The starting design is a 120-residue nanobody that sits across the helices, strands and loops of an ArnR1-like winged helix-turn-helix domain-containing protein from Ignisphaera aggregans.

Target sequence: MNRKRNKLLIVMDILETLSRESIAPTRLAIHVNMPYDRLINILRELESKGLIKIVDGSHSRSVVLTDKGLKLLEELRRIKNILSEYGLL

Starting binder sequence: DVQLVESGGGLVQPGGSLRLSCAASGDISSFHRMGWYRQAPGKQRELVATIFSRGSTYYADSVKGRFTISRDNAKNTVYLQMNSLRPEDTAVYYCNADVLRRGSGVENYWGQGTLVTVSS

Modelled complex:
Amino acid sequence: MNRKRNKLLIVMDILETLSRESIAPTRLAIHVNMPYDRLINILRELESKGLIKIVDGSHSRSVVLTDKGLKLLEELRRIKNILSEYGLL
Amino acid sequence: DVQLVESGGGLVQPGGSLRLSCAASGDISSFHRMGWYRQAPGKQRELVATIFSRGSTYYADSVKGRFTISRDNAKNTVYLQMNSLRPEDTAVYYCNADVLRRGSGVENYWGQGTLVTVSS
């Protein structure tokens, strides 16, 4: 039985990666272990909420974290720590 | 081709203060964000503080209330004022910048790092 990652953990993985560096979506897909097409749909959703930006260059595409996205990541980190203290993660 | 040069690291006793500087060769008023990261021996590099082009700032929980990021656009310099330093703050501190460009996309730049040692 394959364990399905919930969307919260996926979003957190994405934001954590972007907090360290801007990255191409193809490399981000490898880092978060996700098919590219699924990742792109999630990234478009996050961009529509102002949490990230997808930046197209002539020969490249990159994803960057926004100030709103970093704020959300900080809140998610606090929640994750609380849940871990109660053994719920 | 943006260069970032950190300075201000050194040895300081617990409870002391240091101010790190990151001088940029480009016009930082147009940068998407600049920030400070640190890497302690045996640990992953972590975000310490960041400042966005519109002036919004964010801090890691471990440094909130003790560290302040600021910038001086006229000097193309970003600062990290570090107060109430603890031994756990010992690390190499790196300056980082993202510049968004329509033609080339995102350009990311790192400095070489400056060592901060907090020890009695």
């Amino acid at each position: 039985m394959n364990r399905k990652r919930n969307k919260l953990l996926i979003v957190m993985d994405i934001l954590e990666t972007l907090s360290r560096e801007s990255i191409a979506p193809t490399r981000l897909a490898i880092h978060v272990n996700m098919p590219y097409d699924r990742l792109i749909n999630i990234l478009r959703e996050l961009e529509s909420k102002g949490l990230i930006k997808i930046v197209d260059g002539s020969h490249s595409r990159s994803v960057v974290l926004t100030d709103k996205g970093l704020k959300l990541l900080e809140e998610l980190r606090r929640i994750k720590n609380i849940l871990s203290e109660y053994g719920l993660l | 081709d943006v260069q970032l040069v950190e300075s201000g690291g050194g040895l300081v006793q617990p409870g002391g203060s240091l101010r790190l500087s990151c001088a940029a060769s480009g016009d930082i008023s147009s940068f998407h964000r600049m920030g400070w990261y640190r890497q302690a021996p045996g640990k992953q590099r972590e975000l310490v503080a960041t400042i966005f082009s519109r002036g919004s700032t964010y801090y890691a929980d471990s440094v909130k209330g003790r560290f302040t990021i600021s910038r001086d656009n006229a000097k193309n310099t970003v600062y990290l004022q570090m107060n109430s330093l603890r031994p756990e703050d010992t690390a190499v501190y790196y300056c980082n910048a993202d510049v968004l460009r329509r033609g080339s996309g995102v350009e990311n730049y790192w400095g070489q790092g400056t060592l901060v040692t907090v020890s009695s």

All structures and binding outcomes here are computed rather than measured. Numbering is sequential along each chain, without an antibody scheme.

The binder's Leu47, Thr50, Phe52 and Tyr58 gather around target Leu70, while Ser56 in CDR2 hydrogen-bonds to target Asp67. In CDR1, His32 rests against target Val64 and bonds to the Leu65 backbone. CDR3 reaches the target's Ser58 loop through Gly103 and its strands through Val106. In the framework, Tyr37 bonds to the backbone of target Ser19, and Asp61 forms a salt bridge with target Arg78. This is the first baseline.

With F52Y, V99I, R102E and E107Y introduced, predicted affinity falls. Of the binder residues replaced, only Phe52 has steady contacts, against target Thr66, Asp67 and Leu70. An added hydroxyl may fit poorly there, but the design has no reliable pose, and the CDR3 swaps could also be responsible.

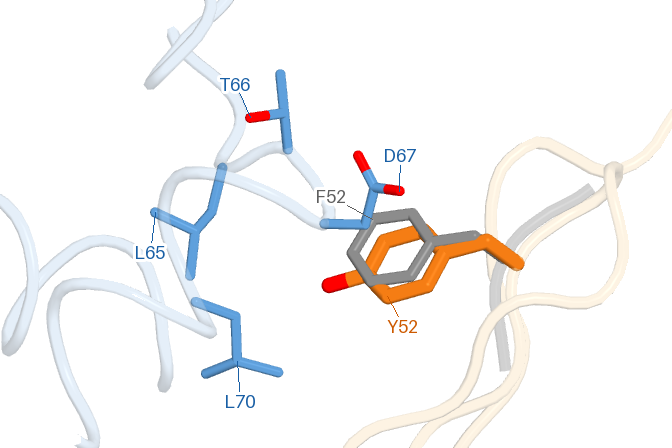
F52Y on the earlier pose, with the old side chain gray, the new one orange, and target Leu65, Thr66, Asp67 and Leu70 blue. Each close-up shows one of several predicted models, with close polar atoms joined by dashes; the text counts only contacts that most of the models share.

Predicted affinity after H32E, F52Q, R102N and G103H is reduced. These swaps remove the binder rings that lie against target Val64 and Leu70 and alter the glycine bonded to target Ser58. The complex cannot be placed with confidence, so the cause stays open. The baseline stands.

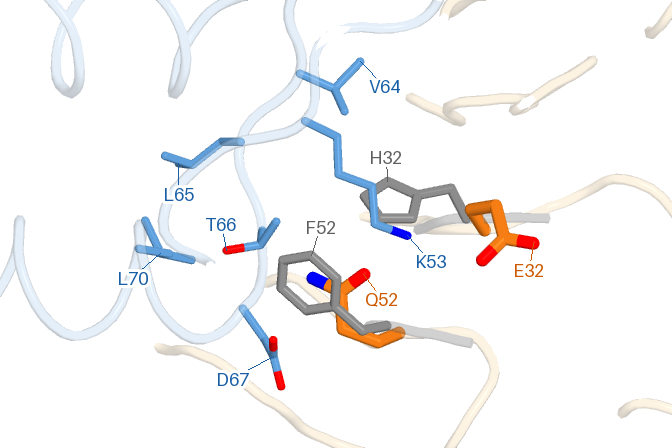
F52Q and H32E on the earlier pose, near target Val64, Leu65, Asp67 and Leu70.

Against the baseline, S53D with G103Q computes as positive for binding, and both are carried forward. Binder position 53 has no steady contact before or after. Gln103 keeps the backbone-to-backbone bond with target Ser58 but loses a second bond to it. Elsewhere, binder Tyr58 gains a hydrogen bond to target Glu74, while binder Asp61 comes near that same negative charge. These mixed changes do not clearly explain the gain.

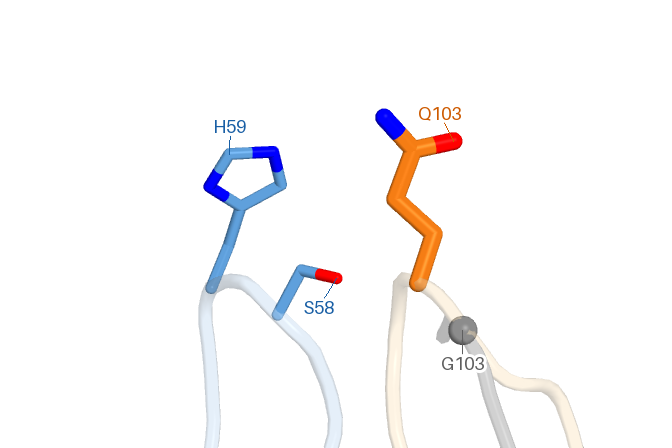
G103Q beside target Ser58 and His59.

With Y58K, S104G, G105K and V106I introduced, predicted affinity falls sharply. In the baseline, binder Tyr58 lies against target Leu70 and Glu74, Ser104 makes a backbone bond to target Ser60, and Val106 covers target Val55, Ser62 and Val64. Shifting a glycine and adding bulk could reshape CDR3, but there is no dependable pose to check this against.

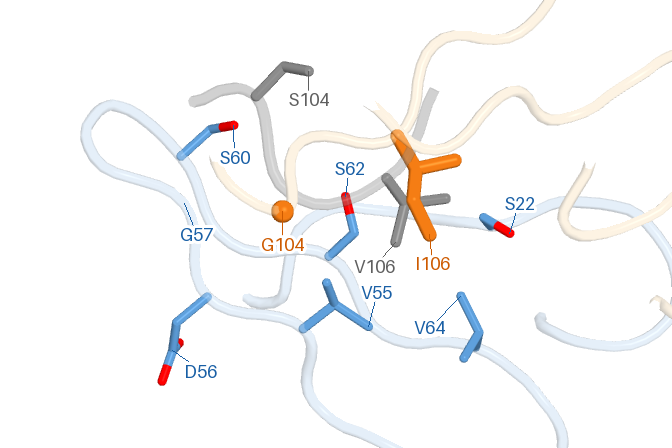
V106I and S104G among target Val55, Ser60, Ser62 and Val64.

Predicted affinity after Y58N alone is greatly improved, and this design becomes the baseline. Asn58 keeps contact with target Leu70 and trades the tyrosine's bond to Glu74 for bonds to target Arg77 and the Ser19 backbone. The pose shifts: binder Tyr37 now bonds to the backbone of target Arg20, Phe52 moves from target Thr66 to Leu65, Leu47 leaves target Leu70, and Asp53 approaches target Asp67. A short amide can both donate and accept hydrogen bonds, which probably suits it to bridging these parts of the target.

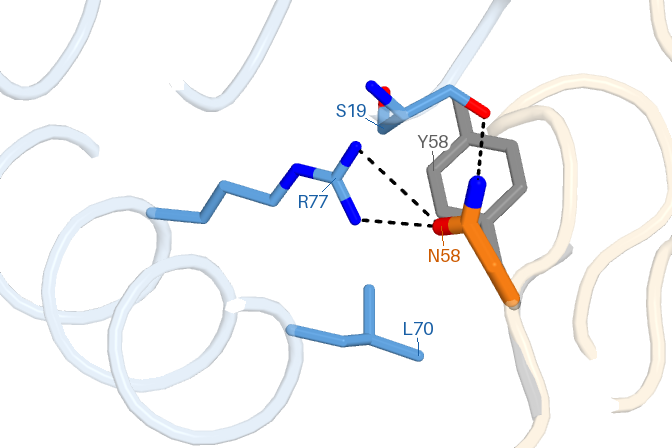
Y58N with target Ser19, Leu70 and Arg77, the old binder overlaid on the new pose.

Against the baseline, N58W with S104T computes as strongly negative for binding. Thr104 preserves the backbone bond to target Ser60. Trp58 still touches target Leu70 but bonds to Glu74 in place of Ser19 and Arg77, and binder Tyr37 loses its bond to target Arg20. The contacts resemble those of the earlier tyrosine design, suggesting that the large ring undoes the new seating.

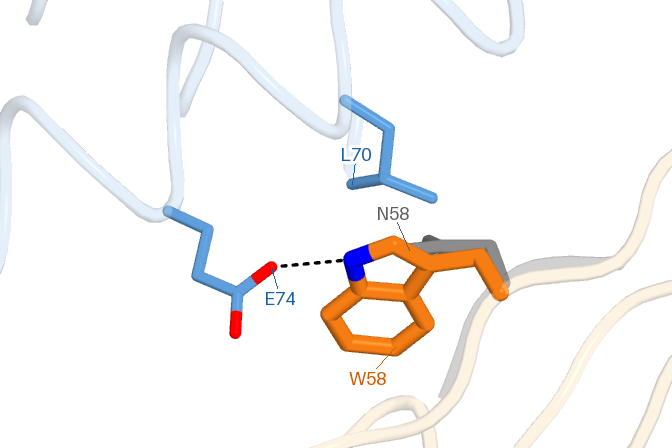
N58W with target Leu70 and Glu74, the old binder overlaid on the new pose.

With R33Y and D53N introduced, modelled affinity drops steeply. Binder Arg33 only grazes target Arg20, Glu21 and Ser22, and neutralizing Asp53 might be expected to ease repulsion from target Asp67. Losing the positive charge near Glu21 may outweigh that relief, though no trustworthy pose supports the idea.

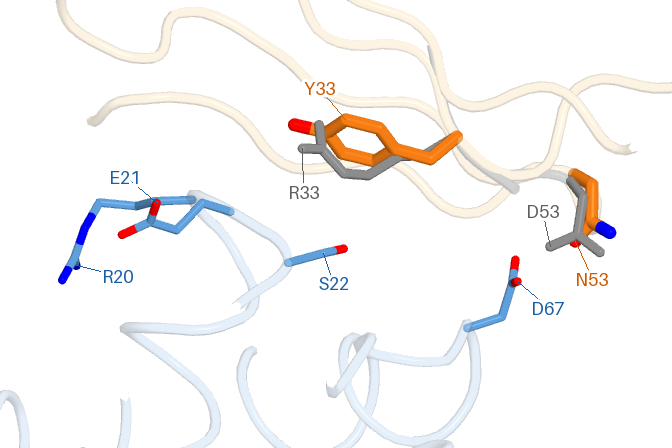
R33Y and D53N on the earlier pose, near target Arg20, Glu21, Ser22 and Asp67.

Expected affinity after H32I and N58I is much reduced, and the pose is uncertain. Both original side chains hydrogen-bond to the target backbone, His32 at Leu65 and Asn58 at Ser19. Isoleucine can supply neither bond, a plausible cost that cannot be divided between the swaps.

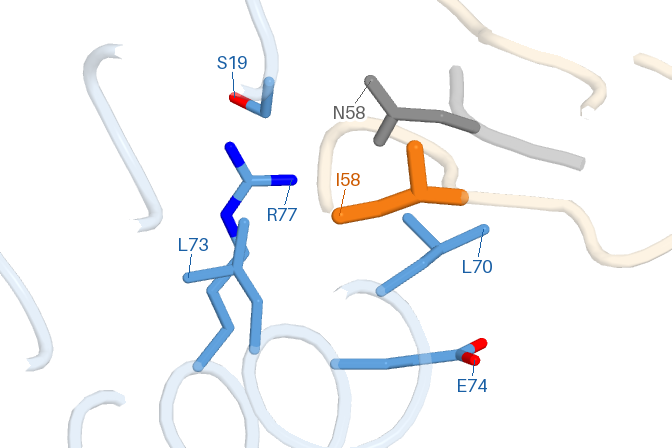
N58I among target Ser19, Leu70, Leu73, Glu74 and Arg77.

Compared with the baseline, F52P computes as strongly negative for binding. Binder Phe52 lies across target Leu65, Asp67 and Leu70, whereas the proline design finds no convincing placement. Proline has less reach, lacks a backbone NH and restricts the chain, so it may distort CDR2.

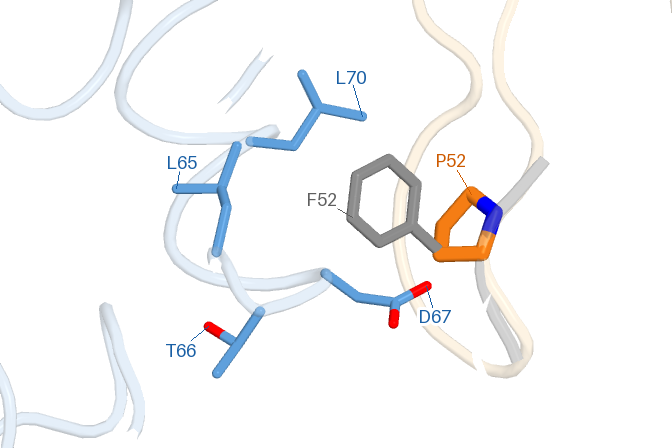
F52P on the earlier pose, beside target Leu65, Thr66, Asp67 and Leu70.

With R33H introduced, predicted affinity falls a long way. The arginine's light touch on target Arg20, Glu21 and Ser22 disappears, the pose shifts, and binder Gln103 loses a backbone bond to target Ser58. Arg33 seems to matter more than its contacts suggest, perhaps because its length and charge orient the binder toward Glu21.

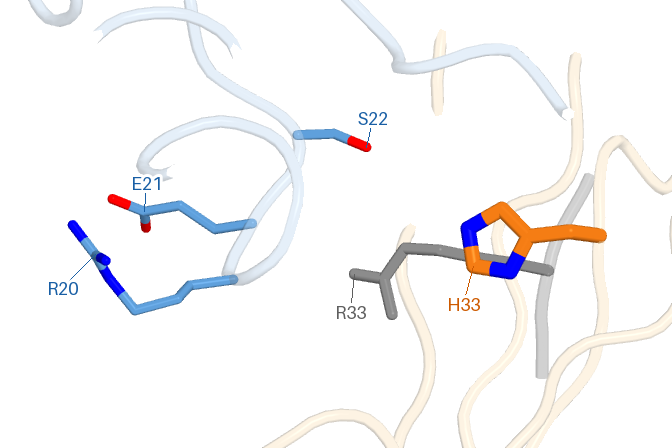
R33H beside target Arg20, Glu21 and Ser22.

Predicted affinity after S30T, F52L, V99I and S104Q is improved, and all four enter the baseline. Leu52 gives up target Leu65 but stays against Asp67 and Leu70, so that packing does not require an aromatic ring. Binder positions 30 and 99 still lack steady contacts, and Gln104 retains the backbone bond to target Ser60. The contacts do not reveal which swap helps.

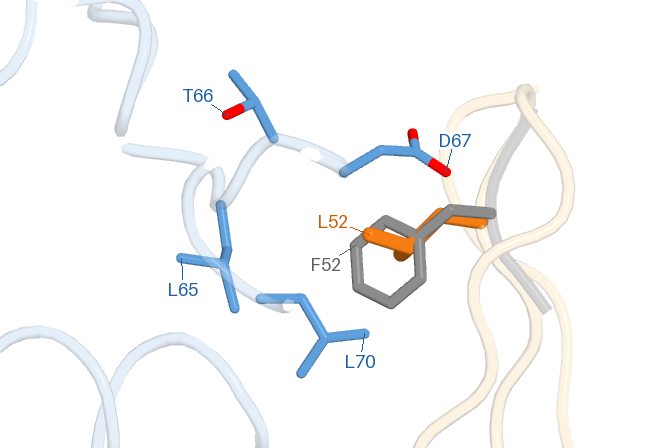
F52L beside target Leu65, Thr66, Asp67 and Leu70.

Against this baseline, D53K, G55H, N58G and D98K compute as strongly negative for binding. Gly58 loses the bonds to target Ser19 and Arg77, and Lys98 loses the aspartate's bond to target Ser22. Lys53 only brushes target Asp67 despite their opposite charges, while His55 keeps a backbone bond to it. New contacts elsewhere, including a salt bridge from binder Lys64 to target Glu74, apparently do not compensate.

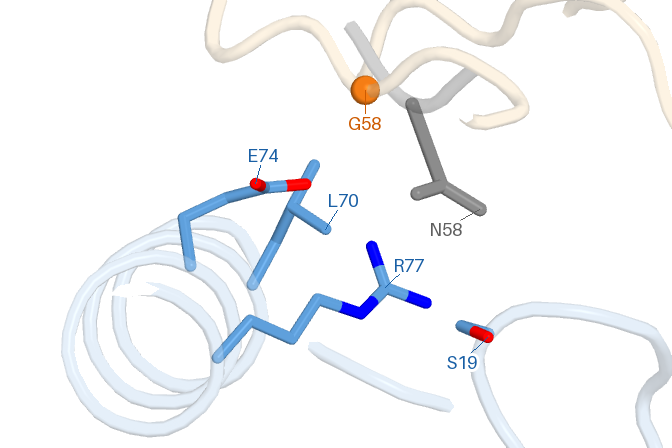
N58G with target Ser19, Leu70, Glu74 and Arg77.

With L100N introduced, modelled affinity falls sharply. Binder Leu100 just reaches target Lys53 and Val55, whereas Asn100 makes no lasting contact, and binder Gln104 loses its bond to target Ser60. The leucine may help hold CDR3 in shape, since its direct contact looks too small to explain the loss.

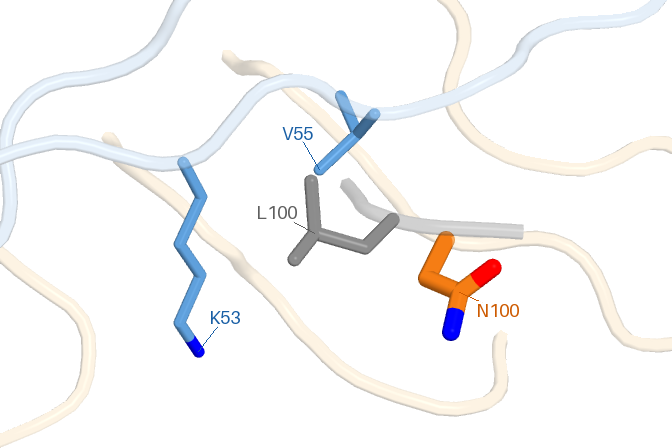
L100N near target Lys53 and Val55.

Predicted affinity after H32N and N58Y is greatly reduced. Asn32 stays against target Val64 but loses the bond to the Leu65 backbone. Tyr58 bonds to target Glu16 and Arg77 and packs broadly, yet lacks the bond to the Ser19 backbone. Binder Asp61 and Lys64 gain salt bridges to target Arg77 and Glu74, respectively. The lost bonds may matter more than these additions, although neither swap is isolated here.

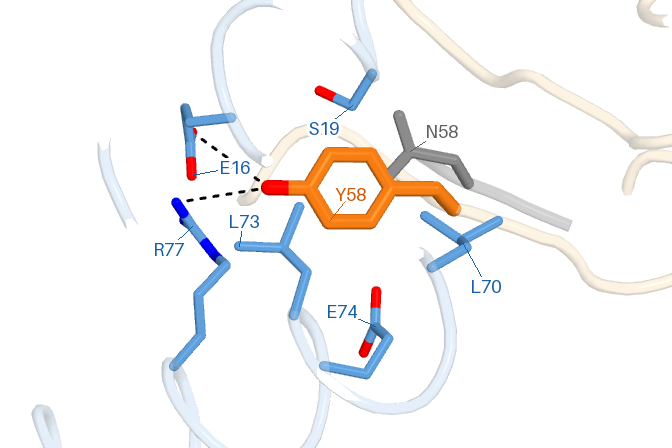
N58Y among target Glu16, Ser19, Leu70, Leu73, Glu74 and Arg77.

Set against the baseline, S56V with N58L computes as strongly negative for binding. Binder Ser56 bonds to target Asp67, and Asn58 to target Ser19 and Arg77. The replacements are roughly similar in size but nonpolar, so lost hydrogen bonds are a reasonable explanation, though the new pose is unresolved.

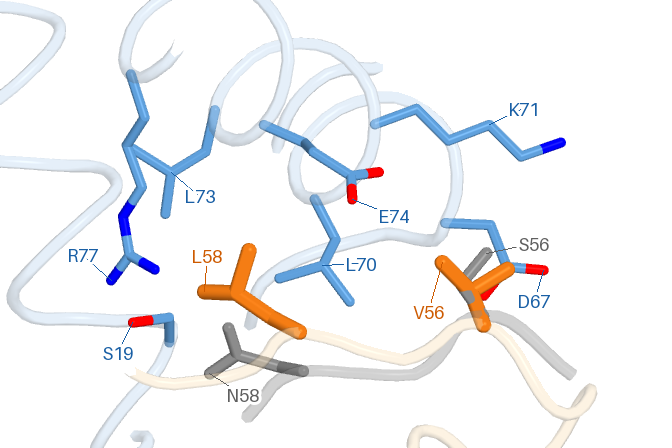
N58L and S56V near target Ser19, Asp67, Leu70 and Arg77.

With N58K introduced, predicted affinity drops steeply. Lys58 touches target Ser19 and Leu70 and forms a salt bridge with Glu16, but the bonds to the Ser19 backbone and Arg77 are gone. Lysine's side chain cannot accept a hydrogen bond from arginine, and the new charge pair appears to be a poor exchange.

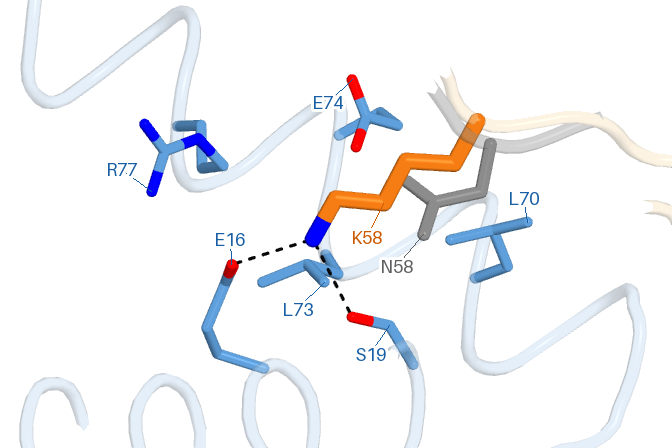
N58K among target Glu16, Ser19, Leu70 and Arg77.

The best design carries S30T, F52L, S53D, Y58N, V99I, G103Q and S104Q. It is predicted to bind far better than the start, with a confidently modelled interface.

Final binder sequence: DVQLVESGGGLVQPGGSLRLSCAASGDISTFHRMGWYRQAPGKQRELVATILDRGSTNYADSVKGRFTISRDNAKNTVYLQMNSLRPEDTAVYYCNADILRRQQGVENYWGQGTLVTVSS

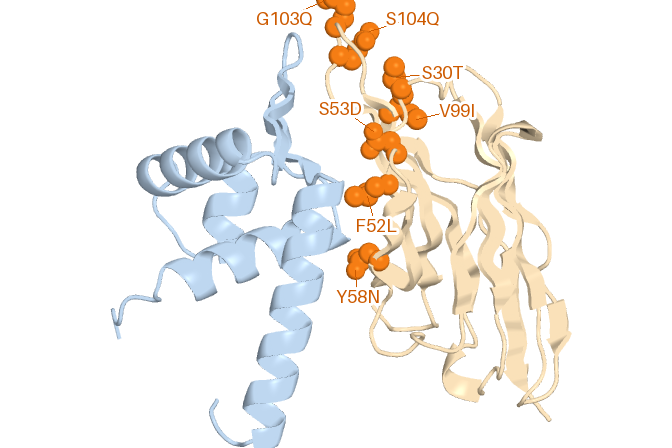
The whole final complex, with the target pale blue, the binder pale orange, and side chains that differ from the start as orange spheres.

The predictions most clearly favor asparagine at binder position 58, touching target Leu70 while bonding to Arg77 and the Ser19 backbone. It beats tyrosine and lysine in single swaps, and every combination that replaces it fares much worse. Nearby, they favor a hydrophobic side chain such as leucine at binder position 52, with Ser56 and the backbone of residues 54 to 56 engaging target Asp67. Binder Asp53 is tolerated there despite its like charge.

In CDR1, the favored residues are His32, bonded to the backbone of target Leu65, and Arg33, which in the best design lies against target Glu21 and bonds to the Leu18 backbone. Framework Tyr37 bonds to the backbone of target Arg20. In CDR3, the best design keeps Asp98 on target Ser22, Gln103 and Gln104 on target Ser58 and Ser60, and Val106 on target Val55 and Ser62. Support for binder His32, Ser56, Asp98 and Val106 comes only from contacts and combined swaps.

The predictions argue against proline at binder position 52, against replacing Arg33 or Leu100 just because their contacts look slight, and against trading hydrogen bonds to the target backbone for extra bulk or salt bridges.